Side-chain swaps in an antibody Fv against a multi-ubiquitin domain-containing protein

The target was a multi-ubiquitin domain-containing protein from Hyphomicrobiales.

Target sequence: MANPNADTVEIFVNTQPHHVSKGEISHADLVKIAYGVVGEEVRGYSVTYERGPNPDKPDDVLPFGGSIKVKKDMRFDVFPTGRS

Starting Fv, each chain numbered sequentially: VH: QVQLQESGPGLVKPSETLSLTCTVSGGSMKGYKWSWIRQPPGKGLEWIGYINYKGIAQYNPSLKSRVTISVDTAKNQFSLNLNSVTAADTAVYYCARSARILVDPDDYFYIMDVWGQGTPVTVSS VL: DIVMTQSPLSLPVTPGEPASMSCRSSQSLQLSDGYNALDWYLQKPGQSPQLLIYLASYRASGVSDRFSGSGSGTNFTLKISRVEAEDVGVYYCMQDYRRPYTFGPGTKVDIK

Here is the predicted structure of the unmutated complex.
């Protein structure tokens, strides 16, 4: 039986749960999720993640213009650059 | 055997900055999170925050405006600064290591598996 | 913030007998993969906390099989099958479901 969320995974953005599509998620996507910000203002935000898919880099920065493969229970922190 | 030891002044005046250092011996800081936790006299435990070896930190929102955690991998140390202290900041301060533990091939969680001995800090005139 | 509560706050015990204590969270601690992000710590008198149980039911390395954890969602139980004198101290539950990580107020276990 198909799960209505079979094509999504649960992640946390600024401690809040979100269901996102399997595959990759971008820095810009996460800024939009956290603050509703799009376009050039996205550059003014920093993203870090925990529980990443690469066991050699489980917790790291997701740079502007970057993307990462989504893994269940990933924790993203999105904040204006200059406030950590 | 990884061991953690807190150090710093035991007495801090109100409005000043509390500064503590945790020295890590017997292991590398890479691959772990390094946490500060405190316990007021006769009370329970409060998570302050953690930092990894790259300097990526997370803080309890209740303390975020006053707290900074930093890491010095060359000295195998991480530190706590808490600004503008009051009597409410009197506590035993613990450092702890958060380690990854695998429960499935693709799944890992963090546990605080090693704790320092704790260092008492009193905020008093 | 997720509020953690524990009962009883004081638990007098007799050596050789079982003991049981509970922990309750203000929100479910169950992750999407079914694990519960609830840990148990023991703080013996004059010592720092030590991990006993993680993910509600897994014993930490070196912890006696007299300790067992159970529960899910918002209700969790720690049991000691036969209490020993070395089990005296305060037992804390802690959630690491989401930041800020929070502890319960503790259950103080004493020999009566």

All structures and binding changes here were computed, not observed.

1. VH K33E/F109T and VL Y97L replaced a lysine paired with target Glu50, a phenylalanine against target Arg51 and a tyrosine on target Phe12. The predicted call was much weaker binding than for the starting design, our first template. No reliable pose emerged. An acid facing Glu50 and the loss of aromatic surface were both plausible causes.

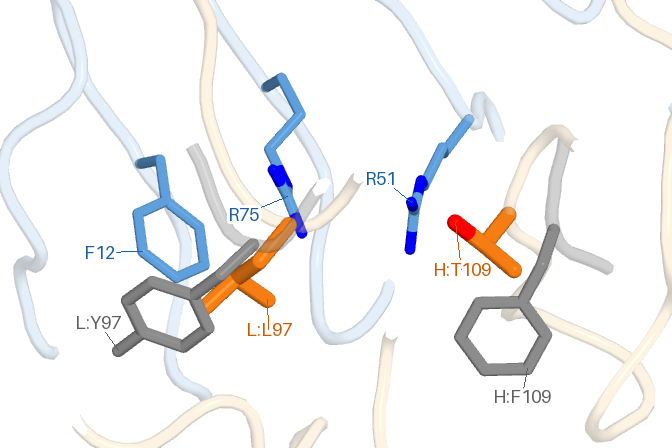
VL Y97L and VH F109T laid onto the earlier pose near target Phe12, Arg51 and Arg75, with old side chains gray, new ones orange and target residues blue. These views use one predicted model apiece and draw its polar contacts as dashes; the text counts only contacts that most of the models share.

2. VH K33N/K54H/D106Q changed the lysines paired with target Glu50 and Asp60, plus an aspartate grazing target Lys71. Our model estimated that binding fell sharply, and it could not place the Fv with confidence. Removing positive charge opposite these acids probably hurt.

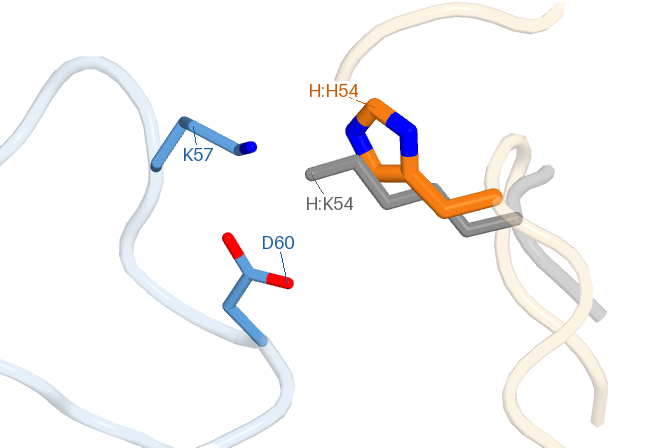
VH K54H with target Lys57 and Asp60.

3. VH I56M/D107Q and VL Y97W altered residues that lay against target Thr48 and Asp60, paired with target Lys72, and covered target Phe12, respectively. Predicted affinity stood below the template's. The methionine and tryptophan kept the old contacts and added more, while the glutamine hydrogen-bonded to target Arg51. Losing the Lys72 salt bridge, and VH Lys54's packing against Asp60, may have outweighed those gains.

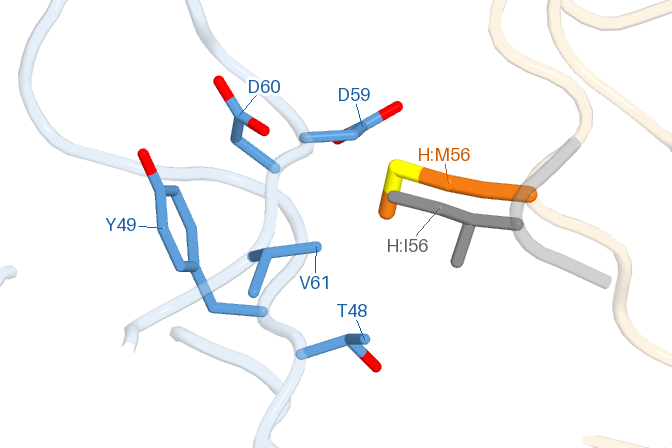
VH I56M with target Thr48, Tyr49, Asp59, Asp60 and Val61.

4. VH D106E/F109D lengthened the acid near target Lys71 and replaced the ring on target Arg51. This variant was flagged as probably far looser than the template, with no dependable pose. Aspartate might seem a natural partner for arginine, but it lacks the flat face that arginine often lies against.

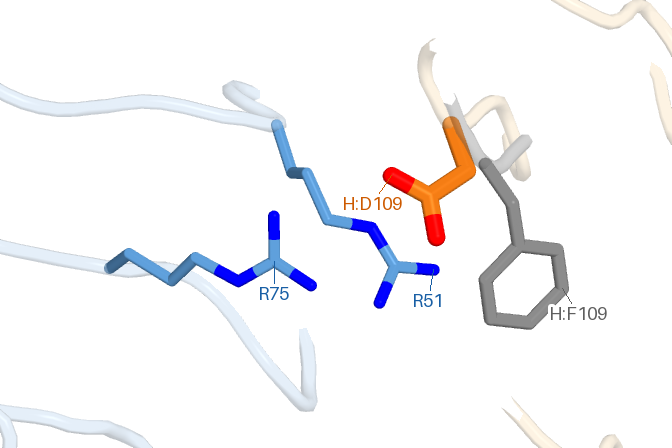
VH F109D with target Arg51 and Arg75.

5. VL Y97T changed only the tyrosine that rested on target Phe12 and made a backbone hydrogen bond to target Arg75. The swap reduced predicted affinity. The backbone bond survived and others formed nearby, but the Phe12 contact vanished, suggesting that the ring itself contributed.

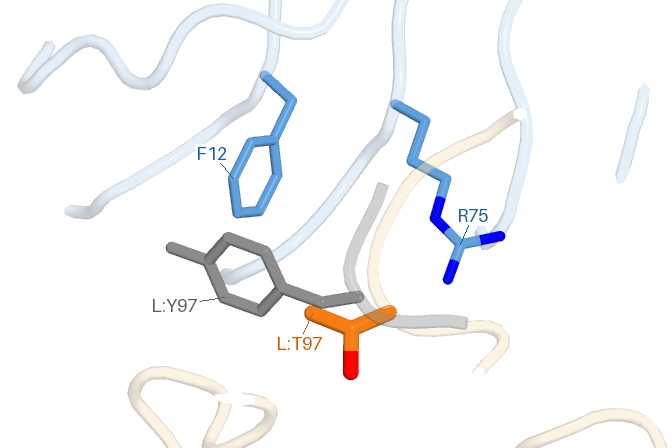
VL Y97T with target Phe12 and Arg75.

6. VH D107Y/Y110I removed the acid paired with target Lys72 and the tyrosine hydrogen-bonded to target Asp59. The prediction was a large drop in binding, and the pose was uncertain. Tyrosine cannot form that salt bridge, nor can isoleucine's side chain donate a hydrogen bond, so either swap could have been responsible.

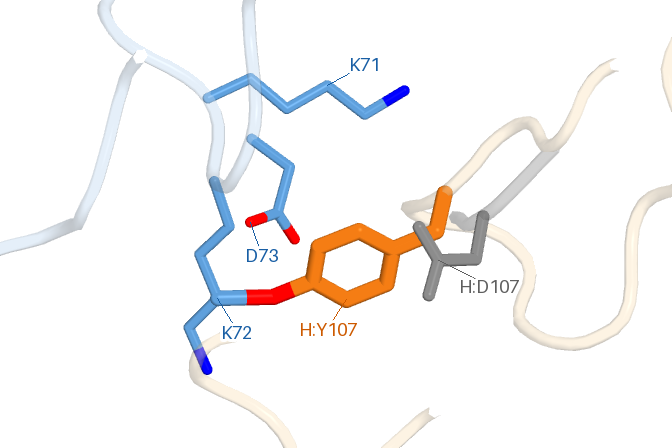
VH D107Y with target Lys71, Lys72 and Asp73.

7. VH Y110F and VL L31G took away the hydroxyl directed at target Asp59 and a leucine brushing target Arg51, Asp73 and Arg75. Our model estimated greatly diminished binding and settled on no convincing pose. The missing hydroxyl may have mattered, but glycine could also have loosened CDR-L1.

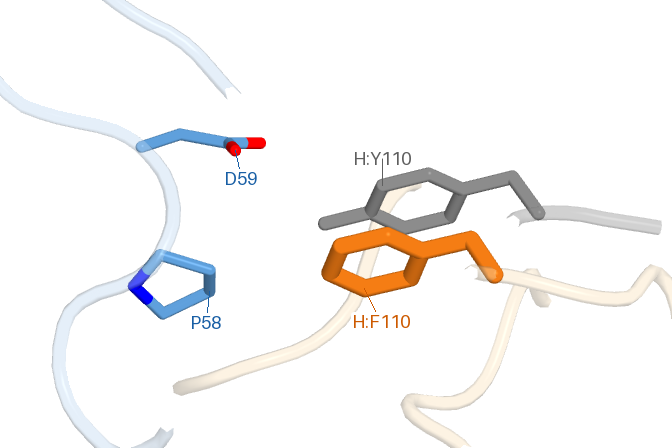
VH Y110F with target Pro58 and Asp59.

8. VH F109L and VL S32D/Y97F changed the residues against target Arg51, Glu10 and Phe12, respectively. Computed affinity lay far below the template's, without a trustworthy pose. I suspected repulsion between the new aspartate and Glu10, although the leucine also gave up an aromatic face.

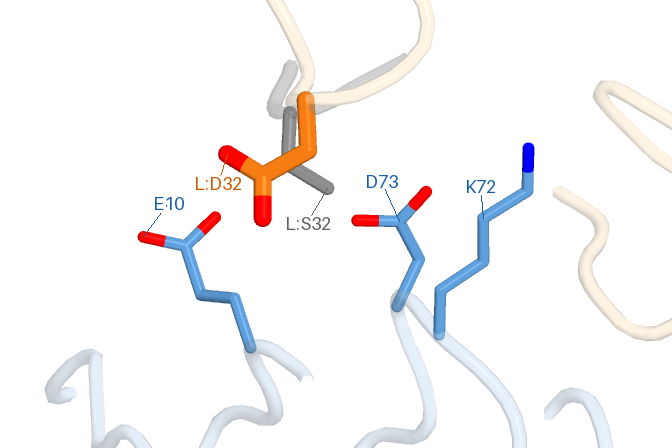
VL S32D laid onto the earlier pose near target Glu10, Lys72 and Asp73.

9. VH Y108D replaced a tyrosine that nestled against target Arg51, Pro58 and Lys71 and hydrogen-bonded to the Gly52 backbone. The variant came out as probably looser than the template. Aspartate still touched Arg51 and formed a salt bridge with Lys71, but lost Pro58 and Gly52. A charge pair apparently could not replace the ring's broad contact.

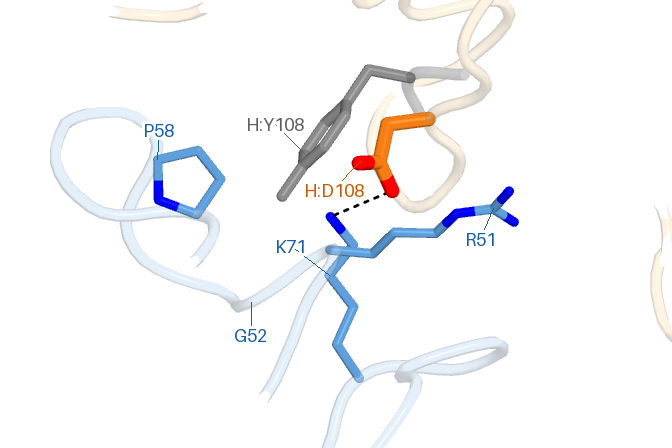
VH Y108D with target Arg51, Gly52, Pro58 and Lys71.

10. VH Q58K/Y110R and VL Y58K changed hydrogen-bond partners of target Asp77 and Asp59, along with a tyrosine that made no lasting target contact. Together they enhanced predicted affinity, and the variant became the template. VH Lys58 paired with Asp77 and hydrogen-bonded to target Thr48, VH Arg110 paired with Asp59, and VL Lys58 stayed uninvolved. Positive charge probably suited these acids, though no swap was tested alone.

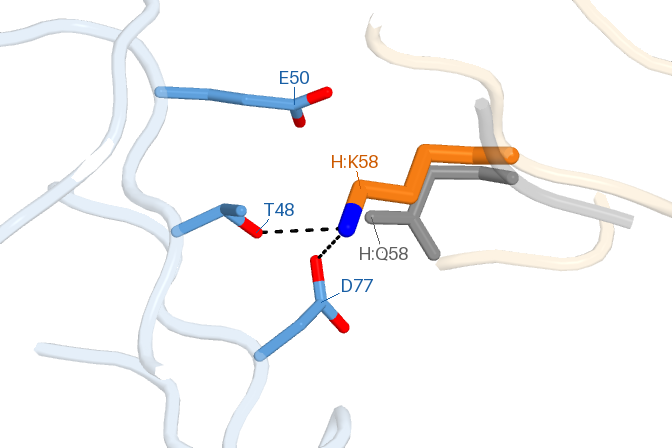
VH Q58K with target Thr48, Glu50 and Asp77.

11. VH K33L/D106N/D107S neutralized the lysine paired with target Glu50, the acid grazing target Lys71 and the acid bridging Lys71 and Lys72. The predicted call was far weaker binding. Leucine merely skimmed target Asp59, asparagine made only glancing contacts, and serine hydrogen-bonded to Lys72. The lost salt bridges were the likely cost.

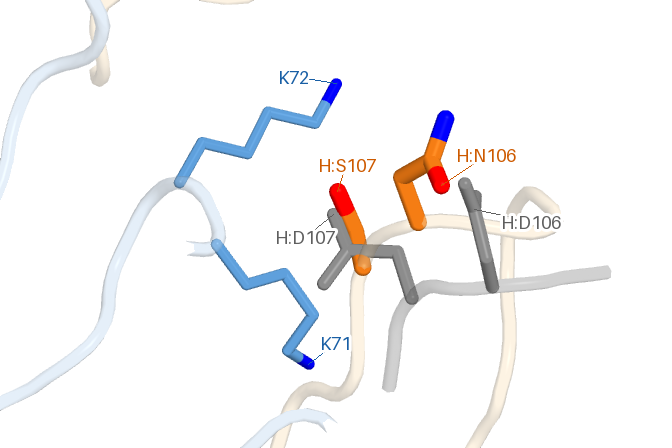
VH D107S/D106N with target Lys71 and Lys72.

12. VL A37L enlarged a CDR-L1 alanine that had no persistent contact with the target. Our model estimated that it boosted binding, so it joined the template. Leucine only brushed target Arg75, while VH Asp107 gained a salt bridge to target Arg51. The direct contact explained little; perhaps the added bulk helped position neighboring loops.

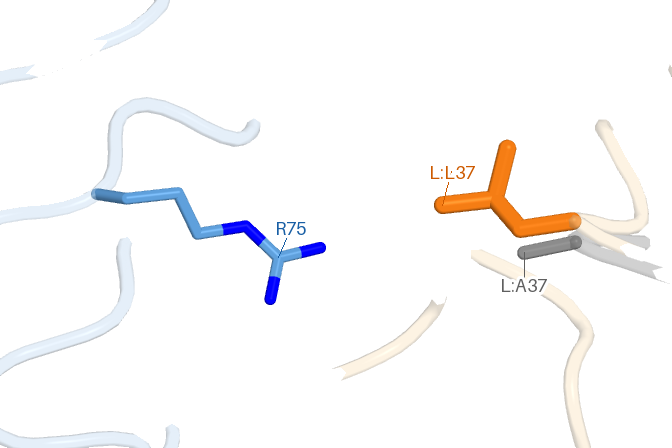
VL A37L with target Arg75.

13. VH K54G/D107Q and VL D33T removed salt bridges to target Asp60, to Arg51 and Lys71, and to Lys72, respectively. Predicted affinity fell far below the template's. Glycine lost touch with the target, glutamine and threonine simply leaned on Lys72, and CDR-H3 shed hydrogen bonds to the target backbone. Easing the crowding of acids around target Asp73 apparently did not compensate.

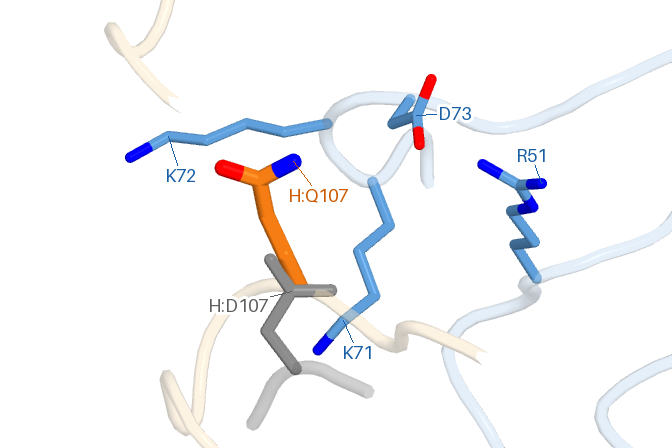
VH D107Q with target Arg51, Lys71, Lys72 and Asp73.

14. VH K58Q and VL R99G restored the original glutamine in place of the lysine paired with target Asp77, and removed an arginine bridging target Glu50 and Asp77. The variant was flagged as probably tighter and became the template. The pose shifted. VL Gly99 hydrogen-bonded through its backbone to target Thr15 and Gln16, VH Gln58 bonded to target Asn14 and Asp77, and VH Tyr50 moved from Glu50 to Thr15 and Asp77. Shedding the long side chains may have allowed a closer fit worth more than their salt bridges.

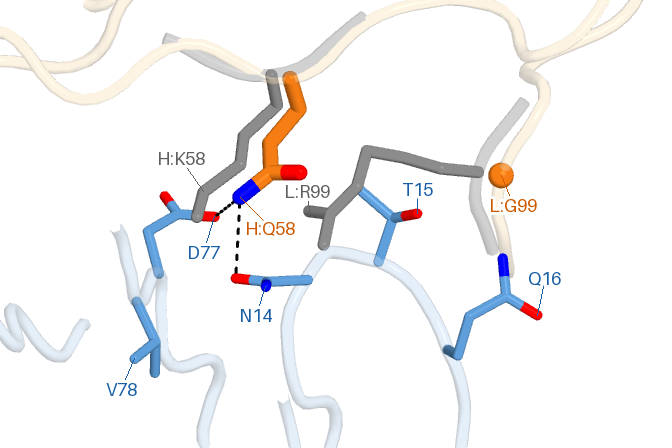
VH K58Q and VL R99G, with the old binder laid onto the new pose, near target Asn14, Thr15, Gln16, Asp77 and Val78.

15. VH Y108D returned in the shifted pose, where the tyrosine lay against target Arg51, Pro58 and Asp59 and hydrogen-bonded to Arg51 and Asp59. The swap lowered predicted affinity. Aspartate held only Arg51, and CDR-H2 lost contacts too. As in trial 9, the small acid seemed unable to cover the ring's footprint.

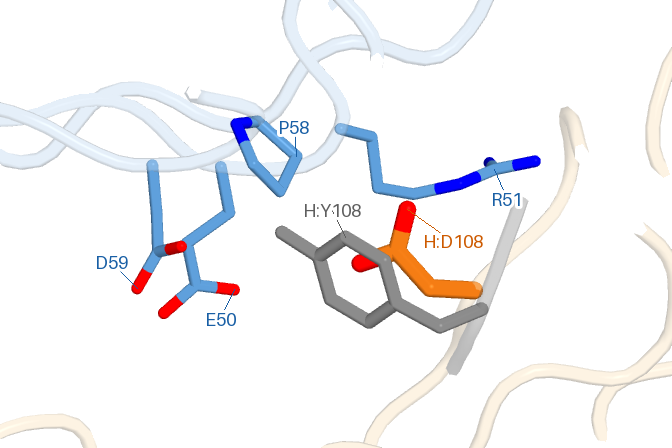
VH Y108D with target Glu50, Arg51, Pro58 and Asp59.

16. VL S32R replaced a serine that hydrogen-bonded to target Asp73 through both backbone and side chain. The prediction was much weaker binding. Arginine only grazed target Glu10, His19 and Asp73, and VH Asn52 lost its bonds to target Thr48 and Asp77. Despite its complementary charge, arginine was probably too long to preserve serine's close fit.

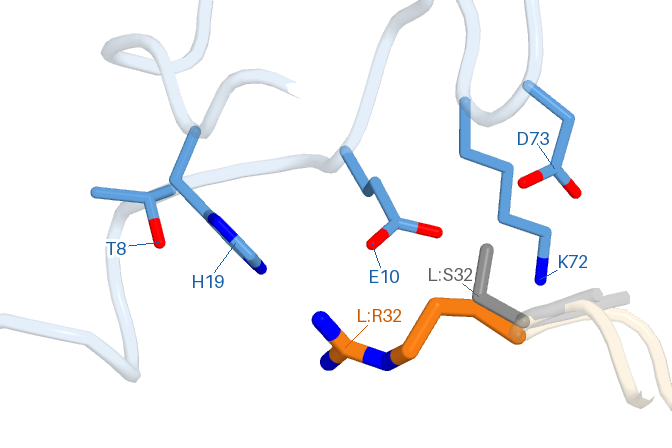
VL S32R with target Thr8, Glu10, His19, Lys72 and Asp73.

The best design came from trial 14 and carried VH Y110R and VL A37L/Y58K/R99G. It was predicted to bind far better than the start, with a confidently modelled interface.

Final Fv: VH: QVQLQESGPGLVKPSETLSLTCTVSGGSMKGYKWSWIRQPPGKGLEWIGYINYKGIAQYNPSLKSRVTISVDTAKNQFSLNLNSVTAADTAVYYCARSARILVDPDDYFRIMDVWGQGTPVTVSS VL: DIVMTQSPLSLPVTPGEPASMSCRSSQSLQLSDGYNLLDWYLQKPGQSPQLLIYLASKRASGVSDRFSGSGSGTNFTLKISRVEAEDVGVYYCMQDYRGPYTFGPGTKVDIK

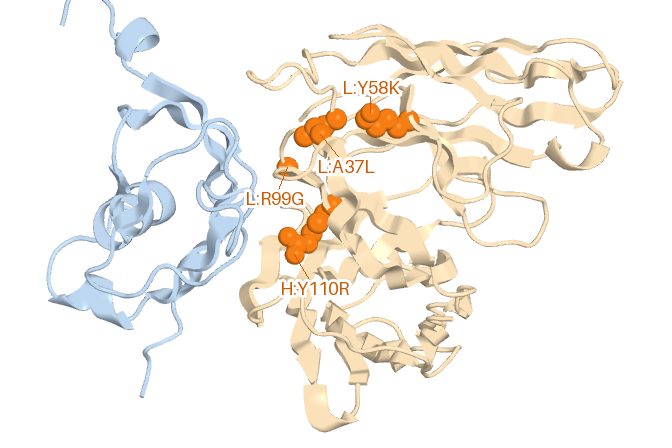
The final complex, with the target pale blue, the binder pale orange and side chains that differ from the start as orange spheres.

For this target, the predictions favored matched charges alongside aromatic packing. Target Glu50 and Asp59 were met by VH Lys33, Arg100 and Arg110, and target Arg51 and Lys71 by VH Asp107, with VL Asp33 also pairing with Arg51. Tyrosine was preferred at VH 108, over target Arg51 and Pro58, and at VL 97, over target Phe12; these had the clearest support from single swaps. VH Phe109 also lay against Arg51, although it was only changed in combination.

Elsewhere the predictions favored fit over charge: serine at VL 32 beside target Asp73, glycine at VL 99 against target Thr15 and Gln16, and the neutral donors VH Tyr50, Asn52 and Gln58 around target Asp77. Leucine at VL 37 helped, perhaps indirectly. The changes to avoid were trading the interface rings for small side chains, putting a charged residue at VL 32, and neutralizing VH 33 or 107, though those charges were only removed alongside other swaps.